Q: What is the target?

A: Acyl carrier protein from Xanthomonas oryzae pv. oryzae. The binder is a nanobody, and both chains are numbered sequentially. All structures and binding effects here are computed, not measured.

Target: MPISSPANRRHDRNTLHVHFRLTSLQQATRRDRMTQETFIENFISATDFQEPVEVTLDTVLLELPEWDSLAALGVIVMFDMEYSKTITGDDLTAAITVGDLYKLTEA

Starting nanobody: EVQLVESGGGQVETGGSLRLSCQASGSLDKFISLAWFRQRPGKEREFVATIIYRYGITTYGSSVKGRFTISRDNAKSTVYLQMNSLKPEDTAVYYCYAARGFLESWGQGTQVTVSS

The predicted pose of the binder on its target:
Amino acid sequence: MPISSPANRRHDRNTLHVHFRLTSLQQATRRDRMTQETFIENFISATDFQEPVEVTLDTVLLELPEWDSLAALGVIVMFDMEYSKTITGDDLTAAITVGDLYKLTEA
Amino acid sequence: EVQLVESGGGQVETGGSLRLSCQASGSLDKFISLAWFRQRPGKEREFVATIIYRYGITTYGSSVKGRFTISRDNAKSTVYLQMNSLKPEDTAVYYCYAARGFLESWGQGTQVTVSS
């Protein structure tokens, strides 16, 4: 039975046959943005801040009101658990921005 | 605890280039990370670029990426900011910044003015 193809991906993974895909460049750009957004979520969760705070890759760590040695320890644990990377306290405190931390995941 | 002295600021036309220098007191060991910040007229101070000394990782603010380059010279205890393709929006006081763990140091600032 021929039927027009849907142009969209389905959230629930419906088995109907569909099929537009992002280009390879568009897919790479989308993956990078989602990866960055995931890192920011992991960072916020790892710090366990009591008050909500907006975080971007440009955020300066020492300007975060609750950034301290305990938050930094949480981030070290998160690097091990989420990215399989062992970083030291000295490695982490060398970072100035959240973006600097993100780049350690890419090393 | 690290003392920082910026130089190289000045006036330049749109599209021009300028190189800022920041001399640090004492030697730059692997635990010192360096950055440039700026404060544009009527705005809060904002991040421009970082260099993570022990890893050689550099990071740039979105408004300067591709135009500015941070670099270091350990022998001279100096960090540089090469600013190319300057725009009037880059007019600001530029500050050198150093951090060692939770200890931070700021330079006095150097004025950069980009004319139309």

Q: Where is the site?

A: It spans target helices bearing Leu62, Asp90, Asp91, Thr93, Ala94, Asp100, Lys103 and Leu104, and loops bearing Val60, Ile96 and Thr97. Mutations are always in the nanobody, and each mutant is compared with the reference, the best design so far.

Q: Any binding penalty from Ala35→Met + Ile52→Tyr + Tyr55→Leu + Glu104→Trp?

A: Yes, a large predicted penalty. The mutant cannot be placed reliably, so explanations rest on the old contacts. Leucine cannot keep Tyr55's hydrogen bond to target Asp91, and tyrosine may be too bulky where Ile52 meets target Ala94 and Asp100.

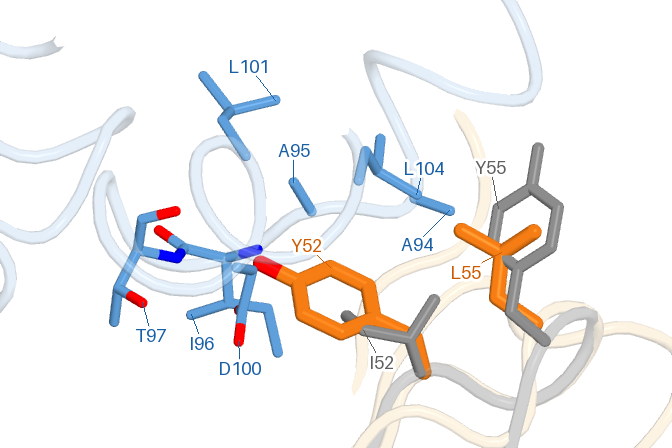
Ile52→Tyr and Tyr55→Leu near target Ala94, Asp100 and Leu104, with old side chains gray, new ones orange and target residues blue. Only one of the repeated predictions is pictured each time, with dashes for its possible hydrogen bonds; a bond that most other predictions lack is treated as absent in the text.

Q: How should Ser33→Ile + Arg54→Trp + Thr59→Ile rank?

A: Far below the reference, by prediction, with no dependable binding geometry. Three polar links are removed together: Ser33's hydrogen bond to the target's Ala94 backbone, Arg54's salt bridge to target Asp91, and Thr59's hydrogen bond to target Asp100.

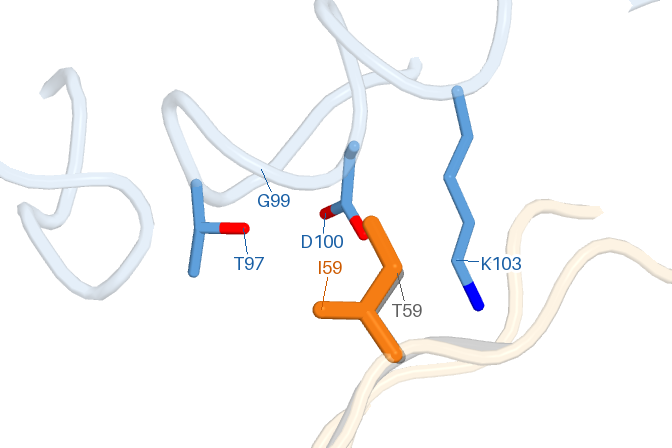
Thr59→Ile near target Gly99, Asp100 and Lys103.

Q: What's the verdict on Arg54→Pro + Ile57→Pro + Gly101→Ala?

A: Unfavourable, with much weaker predicted binding and an uncertain pose. Proline cannot replace the salt bridge to target Asp91. Two prolines may also distort CDR2, the binder loop where Ile57 rests against target Lys103.

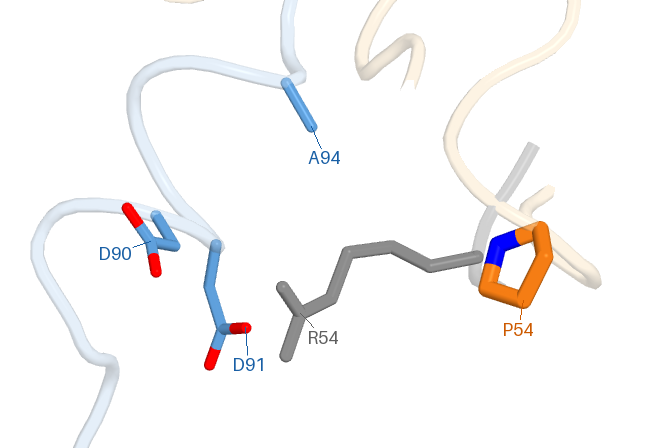
Arg54→Pro near target Asp90, Asp91 and Ala94.

Q: With Phe31→Tyr + Leu34→Ile + Thr59→Asp, should we expect improvement?

A: No, expect a steep decline, with no trustworthy placement. The first two changes are conservative, though Phe31 does contact target Asp90. The likelier problem is Asp59, which puts a negative charge where threonine hydrogen-bonds to the negative target Asp100.

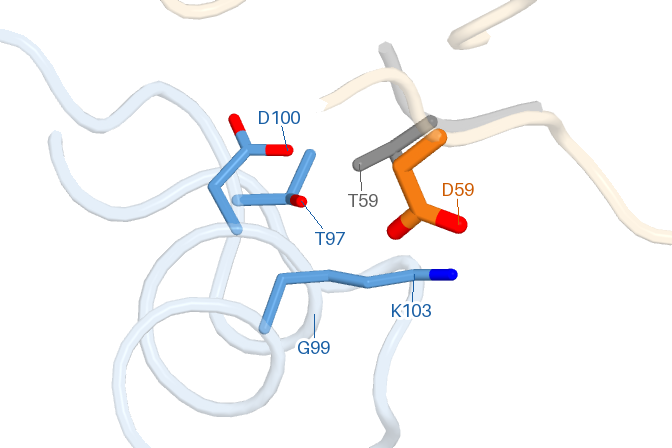
Thr59→Asp near target Thr97, Asp100 and Lys103.

Q: Is Thr59→Asp + Phe102→Ala + Glu104→Tyr an improvement or a regression?

A: A large predicted regression, again without a credible pose. Besides the same possible repulsion, alanine removes the ring that lies against target Leu62 and Thr93.

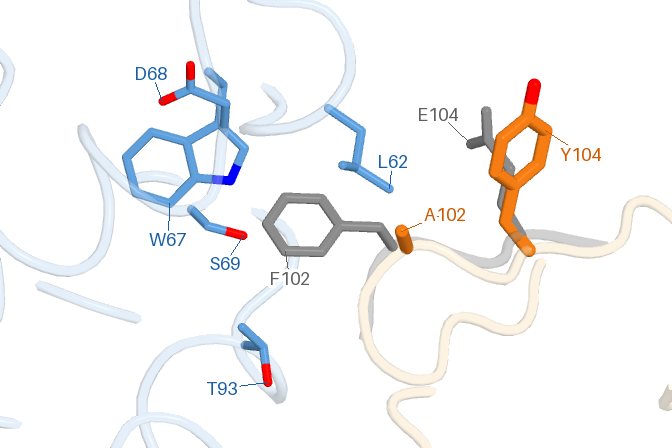
Phe102→Ala and Glu104→Tyr near target Leu62 and Thr93.

Q: Any binding penalty from Leu34→Val + Ile57→Val + Glu104→Gln?

A: None; it's a predicted bonus, and this becomes the reference. Val34 still grazes target Ile96, Val57 stays against target Lys103, and Gln104 against target Leu62. Elsewhere, binder Ala35 gains contact with target Ile96, Arg54 with target Asp90, and Tyr55 adds a hydrogen bond to the target's Asp91 backbone. Shedding a negative charge may suit this acidic surface, but no mutation is isolated.

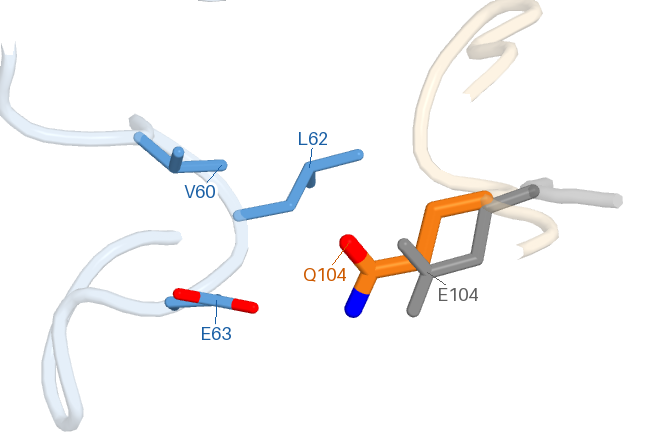
Glu104→Gln near target Val60, Leu62 and Glu63.

Q: How should Asp29→Asn + Gly101→Pro + Leu103→Ser + Gln104→Arg rank?

A: Far below the reference in predicted binding, with the pose unresolved. Binder Asp29 has no steady contact, while the other three sit by target Leu62. Replacing flexible glycine with proline may reshape their loop, CDR3, but the contacts don't settle the cause.

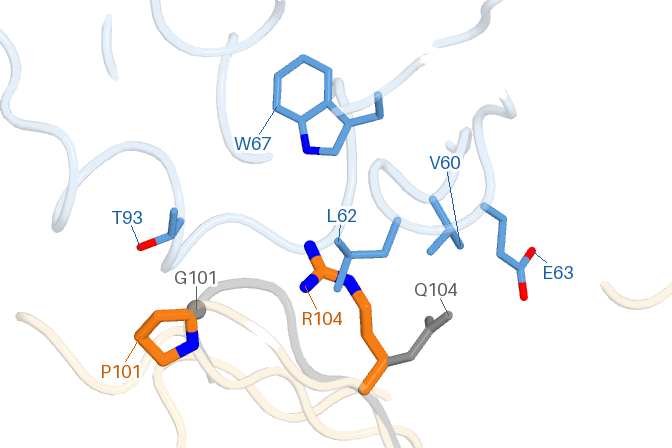
Gln104→Arg and Gly101→Pro near target Leu62, Glu63 and Thr93.

Q: What's the verdict on Ile32→Leu + Ala99→Val + Gln104→Arg?

A: Favourable: predicted binding improves greatly, making this the reference. The pose shifts. Whereas Ile32 has no steady contact, Leu32 nestles against target Asp90, Thr93 and Ala94. Val99 presses on target Thr93, where alanine only brushes target Leu62 and Ile96. Arg104 keeps the contact with target Leu62 and hydrogen-bonds to the target's Thr93 backbone, so it is not inherently harmful.

Binder Ser33 and Ala35 lose packing against target Ile96, and Phe47 against target Asp58, but Ser33 gains target Ala94 and Thr59 settles against target Gly99 and Asp100. The closer fit around target Thr93 plausibly outweighs the losses.

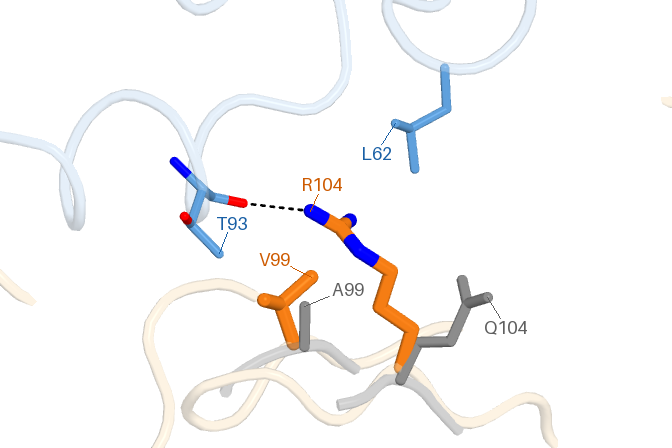
Gln104→Arg and Ala99→Val near target Leu62 and Thr93.

Q: With Tyr55→Arg + Thr58→Ile + Thr59→Val + Tyr97→Asn, should we expect improvement?

A: No, expect a sharp decline and no reliable pose. Valine matches threonine's shape but lacks the hydroxyl that bonds to target Asp100. The binder also gives up two rings, Tyr55 against target Leu104 and Tyr97 against target Ile96.

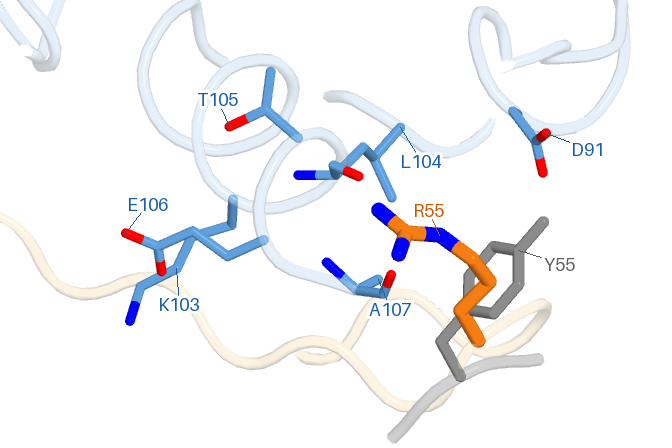
Tyr55→Arg near target Asp91, Lys103 and Leu104.

Q: Is Thr50→Gly + Tyr55→Phe + Thr59→Ile an improvement or a regression?

A: A severe predicted regression, with placement uncertain. Each mutation deletes a hydroxyl: two that bond to target Asp100 and one to target Asp91. Keeping the ring at binder position 55 does not rescue the combination.

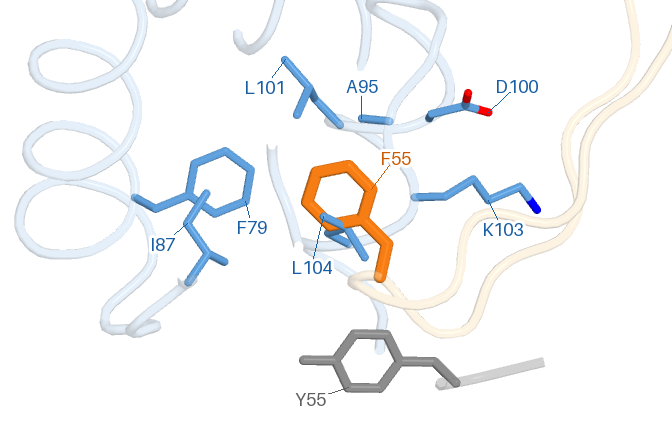
Tyr55→Phe near target Asp100, Lys103 and Leu104.

Q: Any binding penalty from Thr50→Arg + Tyr55→Lys + Thr59→Leu?

A: Yes, a heavy predicted penalty, and no convincing pose. The same three hydroxyls go. Positive charges might seem suited to target Asp100 and Asp91, but long, flexible side chains probably cannot reproduce the snug fit of threonine and tyrosine.

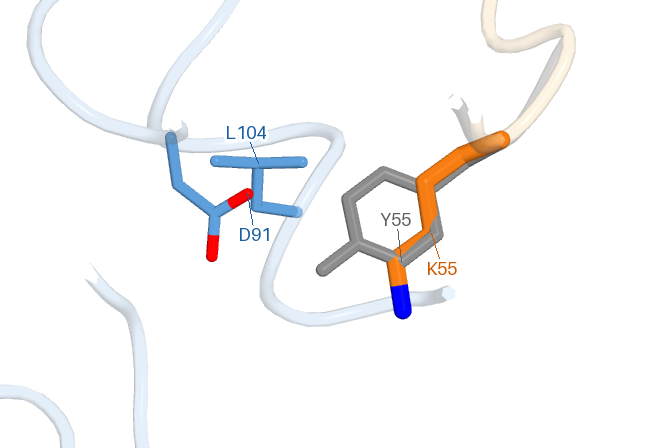
Tyr55→Lys near target Asp91 and Leu104.

Q: How should Ile52→Leu + Thr59→Val + Tyr97→Ala + Arg104→Ala rank?

A: Far below the reference, as modelled, with no clear placement. Ile52 makes only light contact here. More likely to matter are the lost hydrogen bond to target Asp100 and the two alanines, which strip away the side chains covering target Ile96 and Leu62.

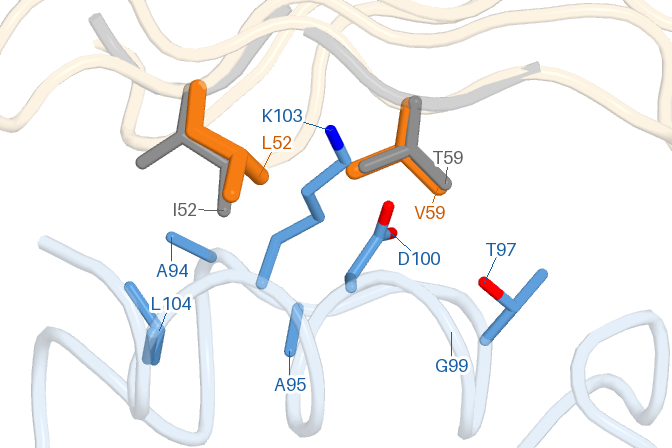
Thr59→Val and Ile52→Leu near target Ala94, Asp100 and Lys103.

Q: What's the verdict on Leu32→Ile + Ile52→Leu + Tyr55→Glu?

A: Unfavourable, with much weaker predicted binding. Ile32 loses leucine's contacts with target Asp90, Thr93 and Ala94, suggesting that branching matters here. Glu55 loses the hydrogen bond to target Asp91, whose charge it shares, and only skims target Leu104. Leu52 gains packing against target Ala94, evidently too little to compensate.

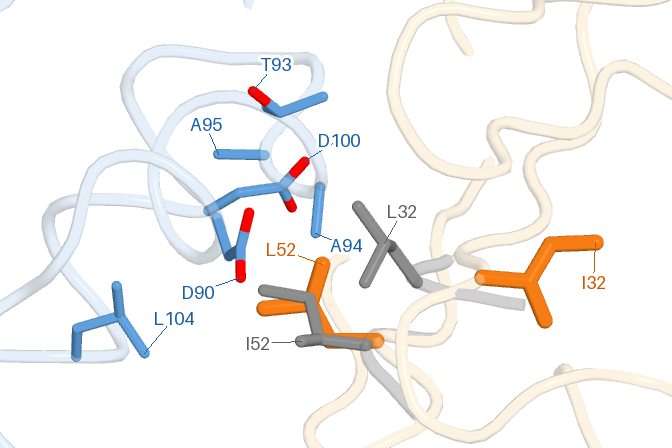
Leu32→Ile and Ile52→Leu near target Asp90, Thr93 and Ala94.

Q: With Phe31→Leu + Tyr53→Ile + Arg54→Lys + Gly101→Gln, should we expect improvement?

A: Yes, improvement is expected, and this becomes the reference. Binder positions 31 and 53 have no steady contact before or after, and Lys54 preserves the salt bridge to target Asp91. Where glycine merely brushes target Thr93, Gln101 lies against target Asp90 and hydrogen-bonds to it. Binder Val99 also reaches target Ile96. These additions are plausible sources of the gain, though neither is isolated.

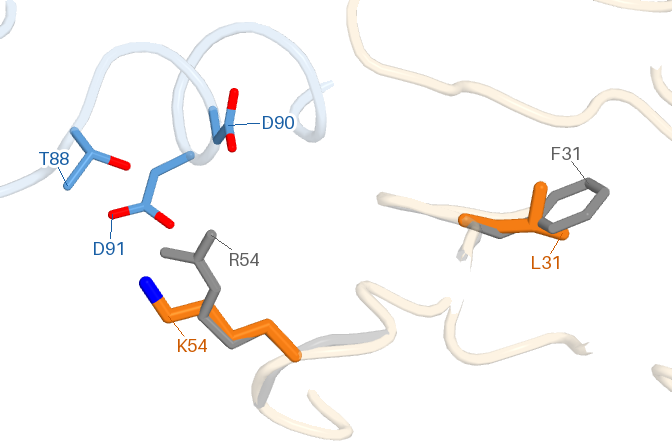
Arg54→Lys and Phe31→Leu near target Thr88, Asp90 and Asp91.

Q: Is Thr50→Phe + Lys54→Arg + Thr59→Arg + Tyr97→Ala an improvement or a regression?

A: A major predicted regression, without a dependable pose. Arginine at 54 can form the salt bridge, as earlier references show. Suspicion falls instead on bulky replacements for both threonines at target Asp100, and on uncovering target Ile96.

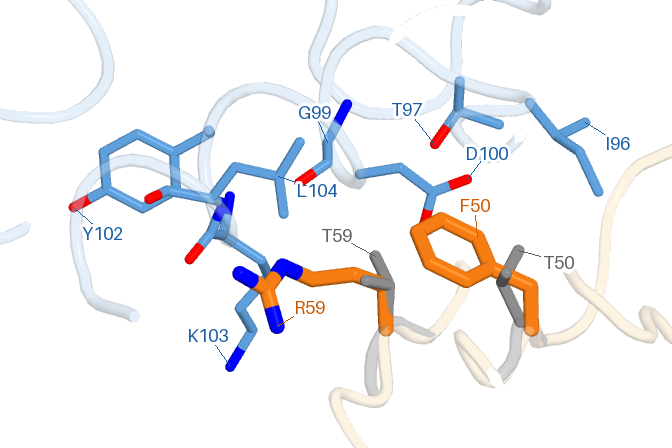
Thr59→Arg and Thr50→Phe near target Ile96, Asp100 and Lys103.

Q: Any binding penalty from Thr59→Val + Val99→Tyr + Arg100→Lys?

A: Yes, a large one is predicted, and the placement is unreliable. Valine again forfeits a hydrogen bond to target Asp100, while tyrosine may overfill Val99's space against target Thr93 and Ile96. Binder Arg100 is only in light contact with target Thr93.

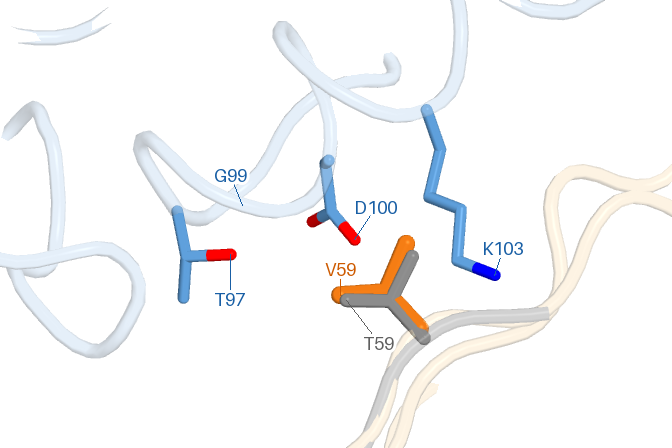
Thr59→Val near target Gly99, Asp100 and Lys103.

Q: How should Thr50→Glu + Ile52→Leu + Arg100→Lys rank?

A: Far below the reference in predicted binding. Glu50 touches target Ile96 but trades a hydrogen bond to target Asp100 for a like charge beside it, the probable cause. Leu52 adds contact with target Ala94, and Lys100 grazes target Thr93 as arginine does. Binder Phe47 gains target Ile96, but Val99 loses it, and Thr59 loses target Gly99.

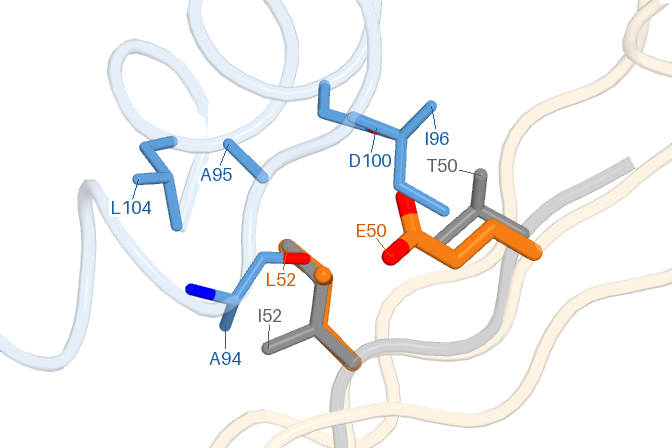
Thr50→Glu and Ile52→Leu near target Ala94, Ile96 and Asp100.

Q: Which design is best overall?

A: The current reference, predicted to bind far better than the start, with a confidently modelled interface. It carries Phe31→Leu + Ile32→Leu + Leu34→Val + Tyr53→Ile + Arg54→Lys + Ile57→Val + Ala99→Val + Gly101→Gln + Glu104→Arg.

Final nanobody: EVQLVESGGGQVETGGSLRLSCQASGSLDKLLSVAWFRQRPGKEREFVATIIIKYGVTTYGSSVKGRFTISRDNAKSTVYLQMNSLKPEDTAVYYCYAVRQFLRSWGQGTQVTVSS

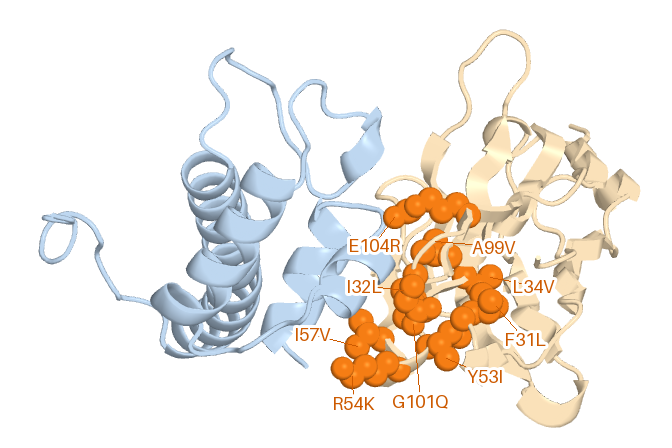
The final complex, with the target pale blue, the binder pale orange and side chains that differ from the start as orange spheres.

Q: What does this target want from a binder?

A: The predictions favour well-fitted partners for its aspartates: small hydroxyls from Thr50 and Thr59 for target Asp100, Tyr55 and a positive residue at 54 for target Asp91, and Gln101 for target Asp90. Binder Ser33 and Arg104 hydrogen-bond to the target backbone at Ala94 and Thr93.

They also favour close nonpolar packing: Leu32 and Val99 around target Thr93, Phe37 and Tyr97 on target Ile96, and Ile52 and Tyr55 on target Leu104.

They disfavour negative charges beside the aspartates, bulk in place of the threonines, and prolines in the binding loops. Every mutant replacing binder Thr50, Tyr55, Thr59 or Tyr97 fares far worse, although always with other mutations, so each position's individual weight remains an inference.